# Nanobody variants against an archaeal nucleotidyltransferase domain

The target was an archaeal polymerase beta nucleotidyltransferase domain-containing protein.

Target sequence: MNDSNYLNEIKKDLKKLDEFWVVVYGSVLSNYYIPHKSDIDIAIITQKREKTSNILIWENTWGAFSESLDIKIFELLPLSIKIEVIGNYQVIFGNPLEISEYFYHYRAIWKDMVHRIESNRFKNIEEKITLLEQREK

Starting nanobody, numbered sequentially rather than by an antibody scheme: QLQLVESGGGLVQPGGSLRLSCEASGFTFSISAMGWYRQAPGKQRELVAFITTVGSTNYADSVKGRFTISRDNAKNTVYLQMNSLRPEDTAIYYCAALIYTDYSQRAYWGKGTPVTVSS

In silico complex, binder last:
């Protein structure tokens, strides 16, 4: 999606959120997006750690925007969904380099978590095969 | 297991009043924003009023001053007091909740209760 006219329309619709970092993600950035029929996934990046503050920000978006805009708070998303956002997004409000630096933290956590899971799972399988081979003798 | 059950709808004359109730279950009511949508035939559903977890309220311009939203956390119930009703208020009214969990940030709504304002 590089239609600058479409993005300008989204930006106008989201003007009340310009105090935050805002990105679009999901199907709107894909070849399968159907304009005016598909929801547009929006993530607000509040840079706040406190969950209750983020929940209240989310509540105050209720009814402020078209129902075709699916508004989420990035900091409230589970890590796996955060990684989905980070993997393919386009900036609506905010400095792209600052957003990328903020996102790097989550990529590093996810990369370490996946490595530990794969190493643990592989180790267990290898150990199991080794034990079975010893018993056959 | 999440349920939002509306009641209090019906037929009323212009200028009359109705009080809608919505009893909620299957989630922690006191930490969810609650609201009311309405949908008239052939029109898009619109948010009429909501009340946040901290008690602040918001109203559509078309109902401001006539409708009042309130909540009773002890009864897991949200109310919409509708005064000075007009034929334009005729719609199905839906109770709604914003529910946050570690895995979800979503709105849920009930089956609705019809309101008809007609002579």
């Amino acid at each position: 999606m590089n239609d600058s006219n479409y993005l300008n329309e989204i930006k106008k619709d989201l003007k009340k959120l310009d105090e935050f970092w805002v990105v679009v993600y999901g199907s709107v950035l894909s070849n399968y997006y159907i304009p005016h029929k598909s929801d547009i996934d929006i993530a607000i990046i509040t840079q706040k750690r406190e969950k209750t503050s983020n929940i209240l920000i989310w509540e105050n978006t209720w009814g402020a925007f078209s129902e075709s805009l699916d508004i989420k708070i990035f900091e409230l998303l589970p890590l796996s969904i955060k990684i989905e956002v980070i993997g393919n997004y386009q900036v609506i409000f905010g400095n792209p380099l600052e957003i990328s630096e903020y996102f790097y933290h989550y990529r590093a956590i996810w990369k370490d978590m996946v490595h530990r899971i794969e190493s643990n799972r592989f180790k267990n399988i290898e150990e199991k095969i080794t034990l079975l081979e010893q018993r056959e003798k | 297991q999440l349920q939002l059950v509306e009641s209090g709808g019906g037929l009323v004359q212009p200028g009359g009043s109705l009080r809608l109730s919505c009893e909620a279950s299957g989630f922690t009511f006191s930490i969810s924003a609650m609201g009311w949508y309405r949908q008239a035939p052939g029109k898009q559903r619109e948010l009429v009023a909501f009340i946040t977890t901290v008690g602040s309220t918001n109203y559509a311009d078309s109902v401001k001053g006539r409708f009042t939203i309130s909540r009773d956390n002890a009864k897991n119930t949200v109310y919409l007091q509708m005064n000075s009703l007009r034929p334009e208020d005729t719609a199905i009214y839906y109770c709604a909740a914003l529910i946050y969990t570690d895995y979800s940030q979503r709105a849920y709504w009930g089956k609705g209760t019809p309101v008809t304002v007609s002579s």

All structures and binding outcomes here were predicted by a computer model, not measured.

## The CDR loops at the target surface

The first design, A33N, ranked far lower than the starting nanobody, which remained the template. In CDR1, Ala33 had rested against the target's Glu59 and Trp62. With asparagine there, the complex could not be modelled reliably, perhaps because a larger, polar side chain did not fit beside the tryptophan ring.

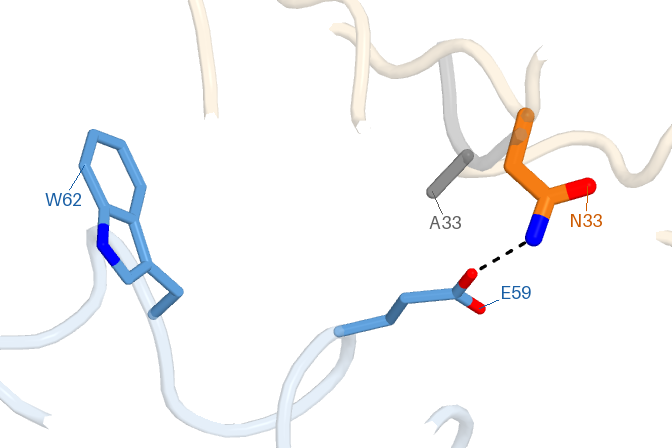
A33N beside target Glu59 and Trp62, with the old side chain gray, the new one orange and target residues blue. The close-ups each come from a single predicted structure, whose polar contacts are dashed; a bond that most other predictions lack is treated as absent in the text.

Q105D was also far inferior by the score. Gln105 in CDR3 had lain against target Trp58, Lys72 and Leu76 and hydrogen-bonded to the backbone of Ile73. The variant's placement was uncertain, but aspartate is shorter and charged, and probably could not reproduce those contacts.

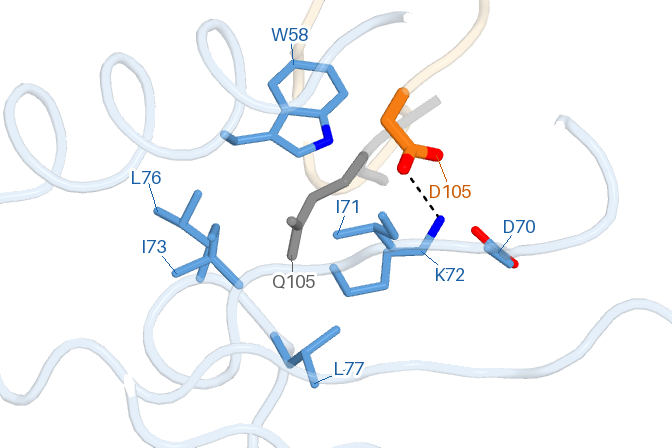
Q105D among target residues including Trp58, Lys72, Ile73 and Leu76.

T53D was predicted to impair binding severely. Thr53 in CDR2 had touched target Glu59 and hydrogen-bonded to it through both backbone and side chain. No dependable pose emerged for the variant. Replacing a hydroxyl donor with a carboxylate probably set two negative charges against each other.

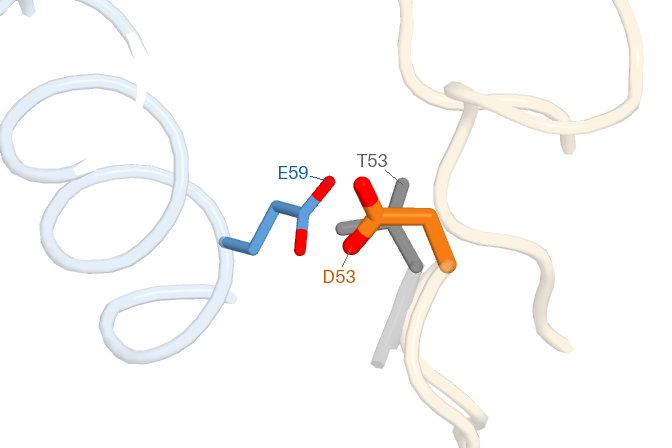
T53D near target Glu59, with the variant laid onto the earlier design's pose.

Y100E ranked far below the template. Tyr100 in CDR3 had contacted target Lys51, Ile55, Trp58 and Leu76, a largely hydrophobic patch. Glutamate could in principle pair with the lysine, but the model found no convincing arrangement, suggesting that the ring's broad surface mattered more.

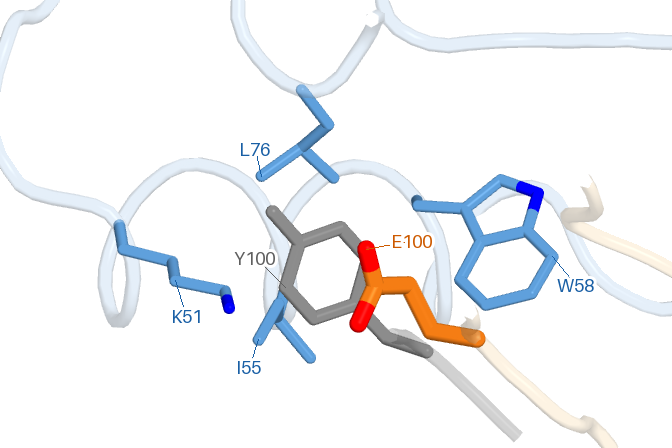
Y100E with target Lys51, Ile55, Trp58 and Leu76.

## Along CDR3

I99V ranked higher and became the template. Both isoleucine and valine only grazed target Trp58, so the contacts did not explain the gain.

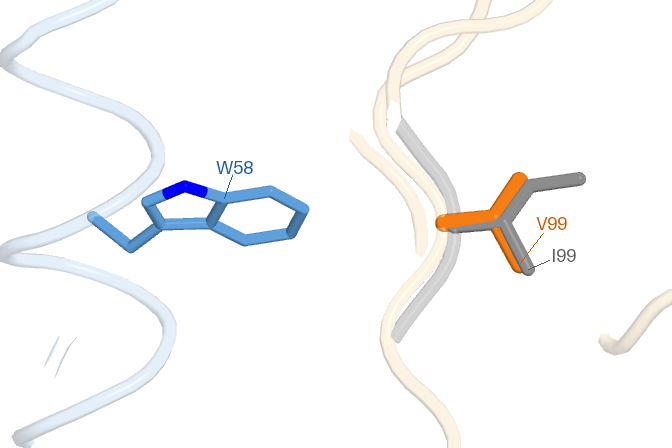
I99V beside target Trp58.

A107K was predicted to improve binding and was carried forward with I99V. Ala107 had made no consistent contact, whereas the lysine lay against target Trp62 and formed a salt bridge with Glu67. The binder's framework Arg45 lost its own bridge to that glutamate. The benefit may therefore have come from a better placed charge pair, or from the lysine's long aliphatic stem meeting the ring.

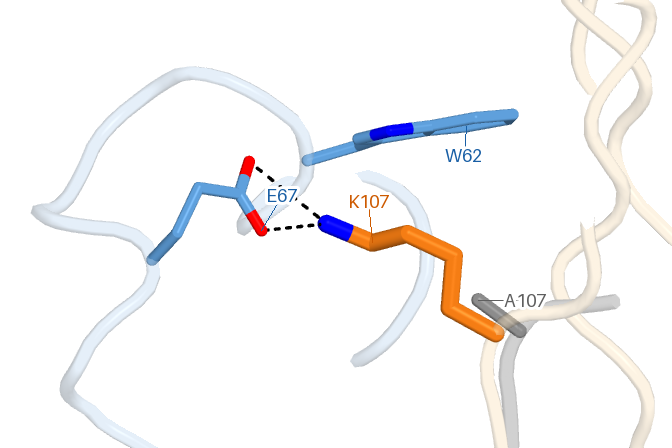
A107K with target Trp62 and Glu67.

Q105F ranked about level with the template and was not kept. Phenylalanine covered target Trp58, Lys72, Ile73 and Leu76 but gave up the hydrogen bond to Ile73. Elsewhere, the binder's Thr52 and Tyr100 gained contacts, while Ala33 and Leu98 lost interactions with target Glu59, and Asp102 lost its bridge to Lys51. These gains and losses may have cancelled.

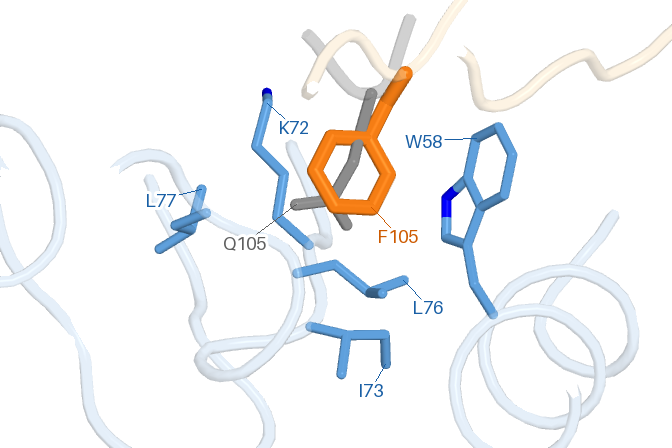
Q105F among target Trp58, Lys72, Ile73, Leu76 and Leu77.

L98V was far inferior by the score. Leu98 had spanned target Trp58, Glu59 and Trp62, and the variant could not be placed with confidence. Valine is also hydrophobic, but it is shorter and branches nearer the backbone, so it probably could not reach across both tryptophans.

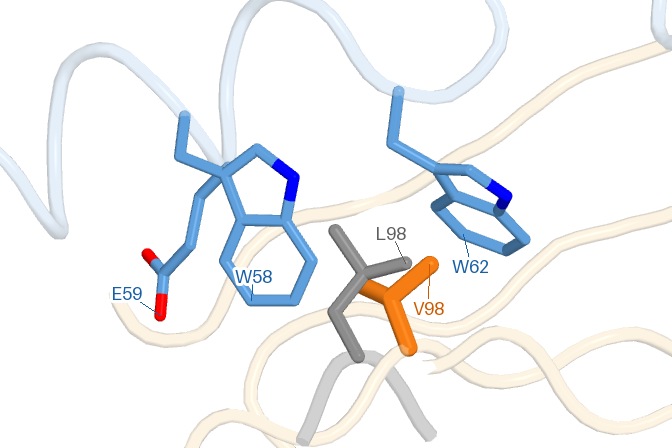
L98V with target Trp58, Glu59 and Trp62.

D102E left predicted binding about the same, and the template kept aspartate. Asp102 had formed a salt bridge with target Lys51. The longer glutamate lost that pairing and sat near the like charge of target Glu133, at no evident cost.

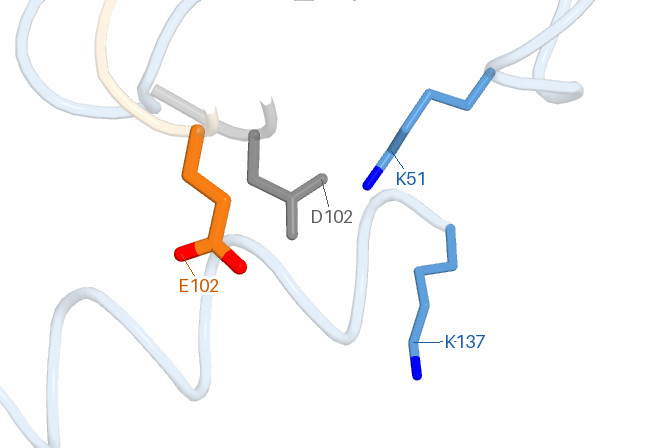
D102E with target Lys51 and Lys137.

D102Q likewise made little difference to the ranking and was not adopted. The neutral glutamine formed no salt bridge and merely brushed target Pro78. Together, the two designs suggested that the bridge to Lys51 contributed little, as is common for charge pairs exposed to water.

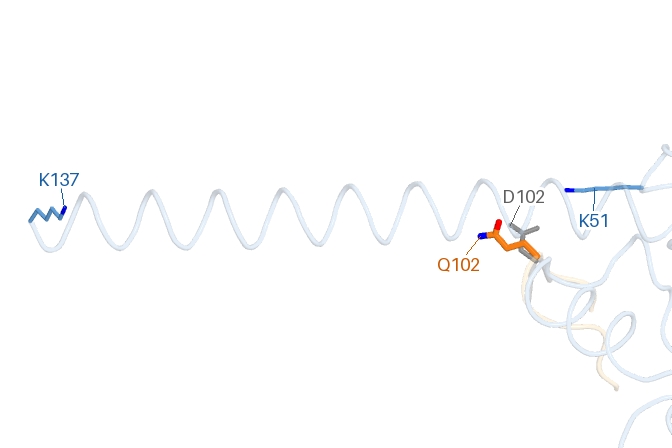
D102Q with target Lys51 and Lys137.

## Around the target's Glu59

S32H ranked lower than the template. Ser32 in CDR1 had scarcely met target Glu59, while histidine pressed against both Ile55 and Glu59, and the binder's Tyr37 gained contact with target Glu67. However, Ala33 and Thr53 lost their backbone hydrogen bonds to Glu59, and Ala33 no longer packed against it. The bulkier ring seemed to disturb interactions worth more than those it added.

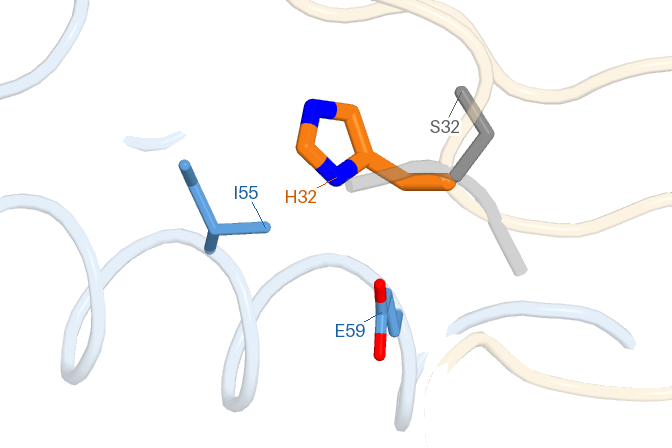
S32H beside target Ile55 and Glu59.

L98Y was predicted to impair binding greatly. Where leucine had fitted against target Trp58, Glu59 and Trp62, tyrosine gave no trustworthy pose. Since a smaller and a larger replacement both fared badly, the site appeared to select for leucine's shape.

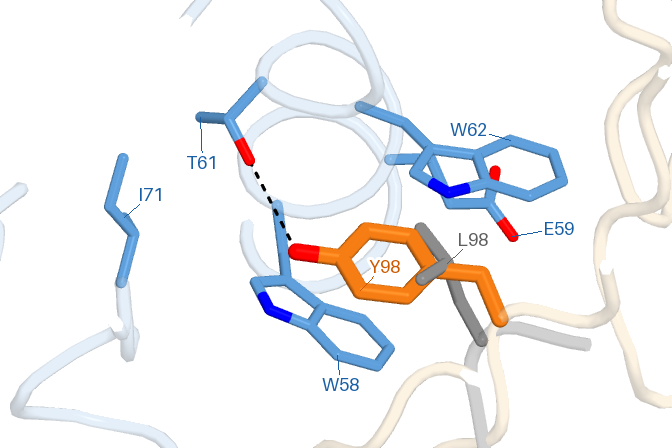
L98Y among target Trp58, Glu59, Thr61, Trp62 and Ile71.

T53S was superior by the score and joined I99V and A107K in the template. Serine kept both the backbone and side-chain hydrogen bonds to target Glu59 while giving up threonine's packing against it. Removing the methyl group may have let those bonds settle into better geometry. Unlike aspartate, serine preserved the neutral hydroxyl donor.

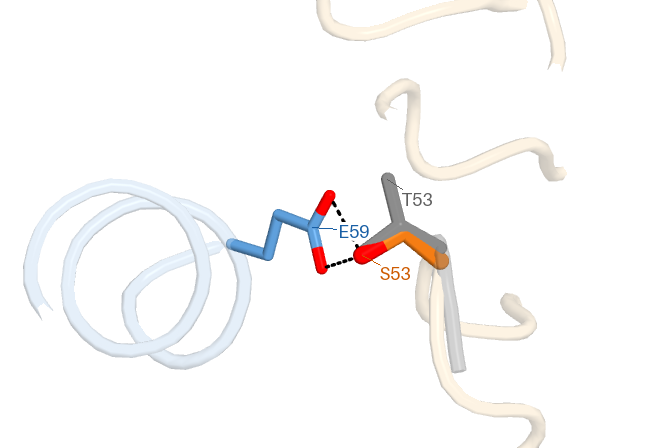
T53S beside target Glu59.

I31L ranked about the same as this new template and was set aside. Either CDR1 side chain only skimmed target Ile55 and Glu59, consistent with a peripheral position.

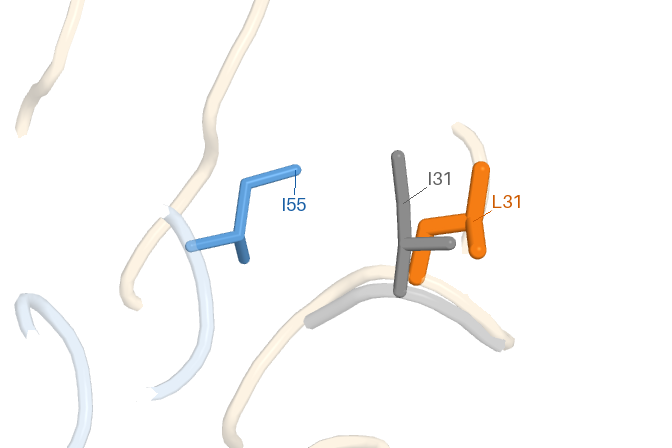
I31L near target Ile55.

## Around the target's Trp58 and Trp62

R106I had little effect on predicted binding and was not retained. Arginine and isoleucine each made only glancing contact with target Trp58, which may explain why this CDR3 position tolerated losing its charge.

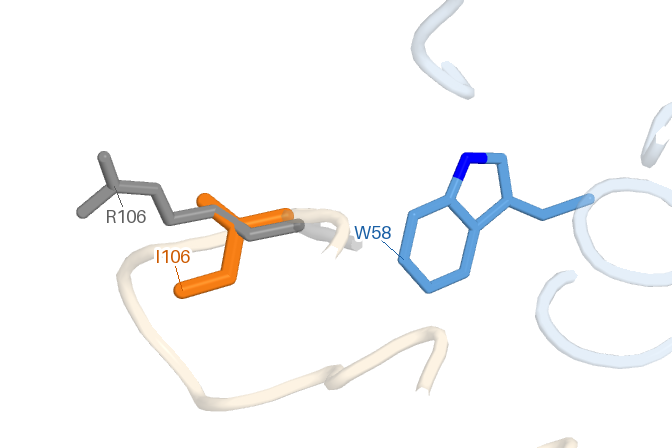
R106I near target Trp58.

Q105E ranked far lower than the template. Glutamate kept glutamine's contacts with target Trp58, Lys72 and Leu76, and a hydrogen bond to the Ile73 backbone. The binder's Tyr100 and Tyr103 gained contacts, while Leu98 parted from target Glu59 and Asp102 from Lys51. Those same losses had been tolerated with Q105F, so contacts alone did not explain the drop. The cost of partly burying a negative charge would fit all the variants here, since both acids fared badly and uncharged phenylalanine did not.

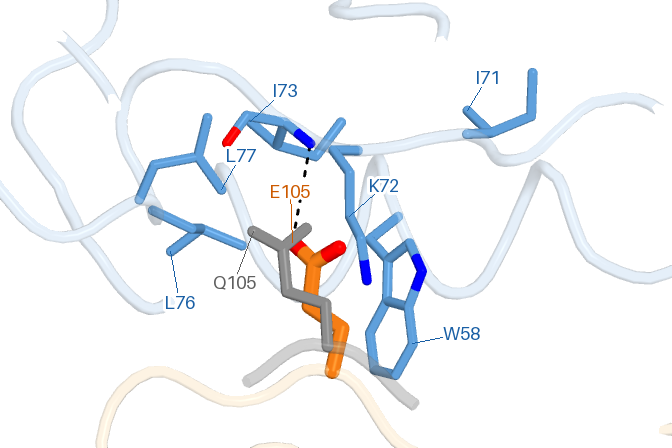
Q105E among target residues including Trp58, Lys72, Ile73 and Leu76.

G35I was far inferior by the score, leaving the template unchanged. Gly35 in CDR1 had only lightly touched target Trp62, and isoleucine made no lasting contact of its own. Yet the binder's Ala33 and Ala96 lost their packing against Trp62, and Tyr37 lost its hydrogen bond to it. Glycine probably served by leaving room for the ring.

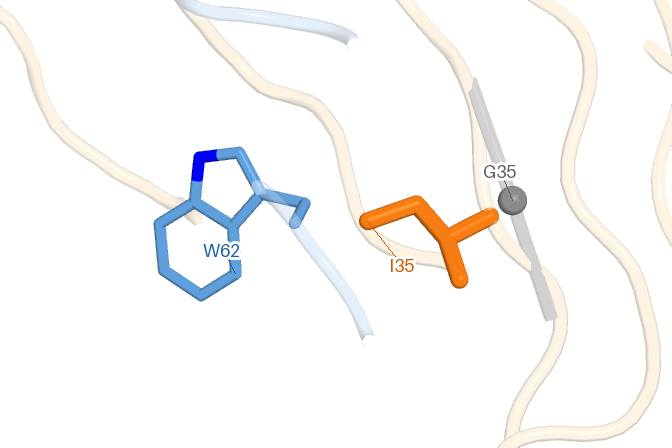
G35I near target Trp62.

## The interface as a whole

The best design carried T53S/I99V/A107K. It ranked far higher than the starting nanobody, and its interface was predicted with moderate confidence.

Final sequence: QLQLVESGGGLVQPGGSLRLSCEASGFTFSISAMGWYRQAPGKQRELVAFITSVGSTNYADSVKGRFTISRDNAKNTVYLQMNSLRPEDTAIYYCAALVYTDYSQRKYWGKGTPVTVSS

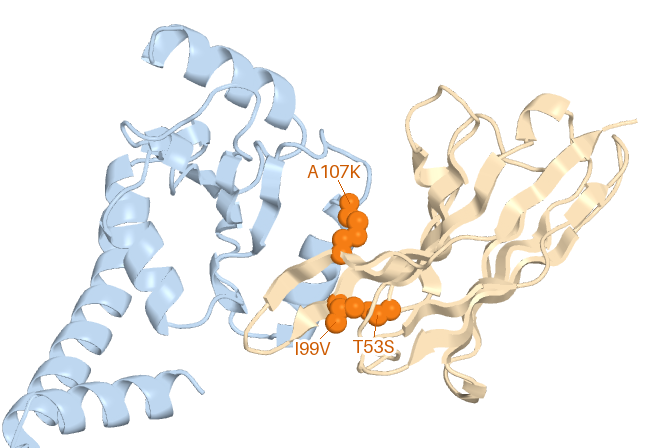
The final complex, with the target pale blue, the binder pale orange and side chains that differ from the start as orange spheres.

The predictions favored a binder that enclosed target Trp62, with small residues at Ala33, Gly35 and Ala96 and larger hydrophobic or aromatic ones at Tyr37, Leu47, Phe50 and Leu98. Target Glu59 was best served by hydrogen bonds from the binder's backbone at positions 33 and 53 and from a small hydroxyl side chain at 53. Nearby, the binder's Thr52 and Val54 covered target Leu56.

In CDR3, the predictions favored leucine at 98 across both tryptophans, tyrosine at 100 on the hydrophobic patch, an uncharged residue at 105, and lysine at 107 to pair with target Glu67. Valine was preferred at 99 for no visible reason, while positions 31, 102 and 106 tolerated the changes tried. The changes to avoid, by these predictions, were acidic side chains at 53, 100 or 105, added bulk at 32, 33 or 35, and a smaller or larger residue in place of Leu98.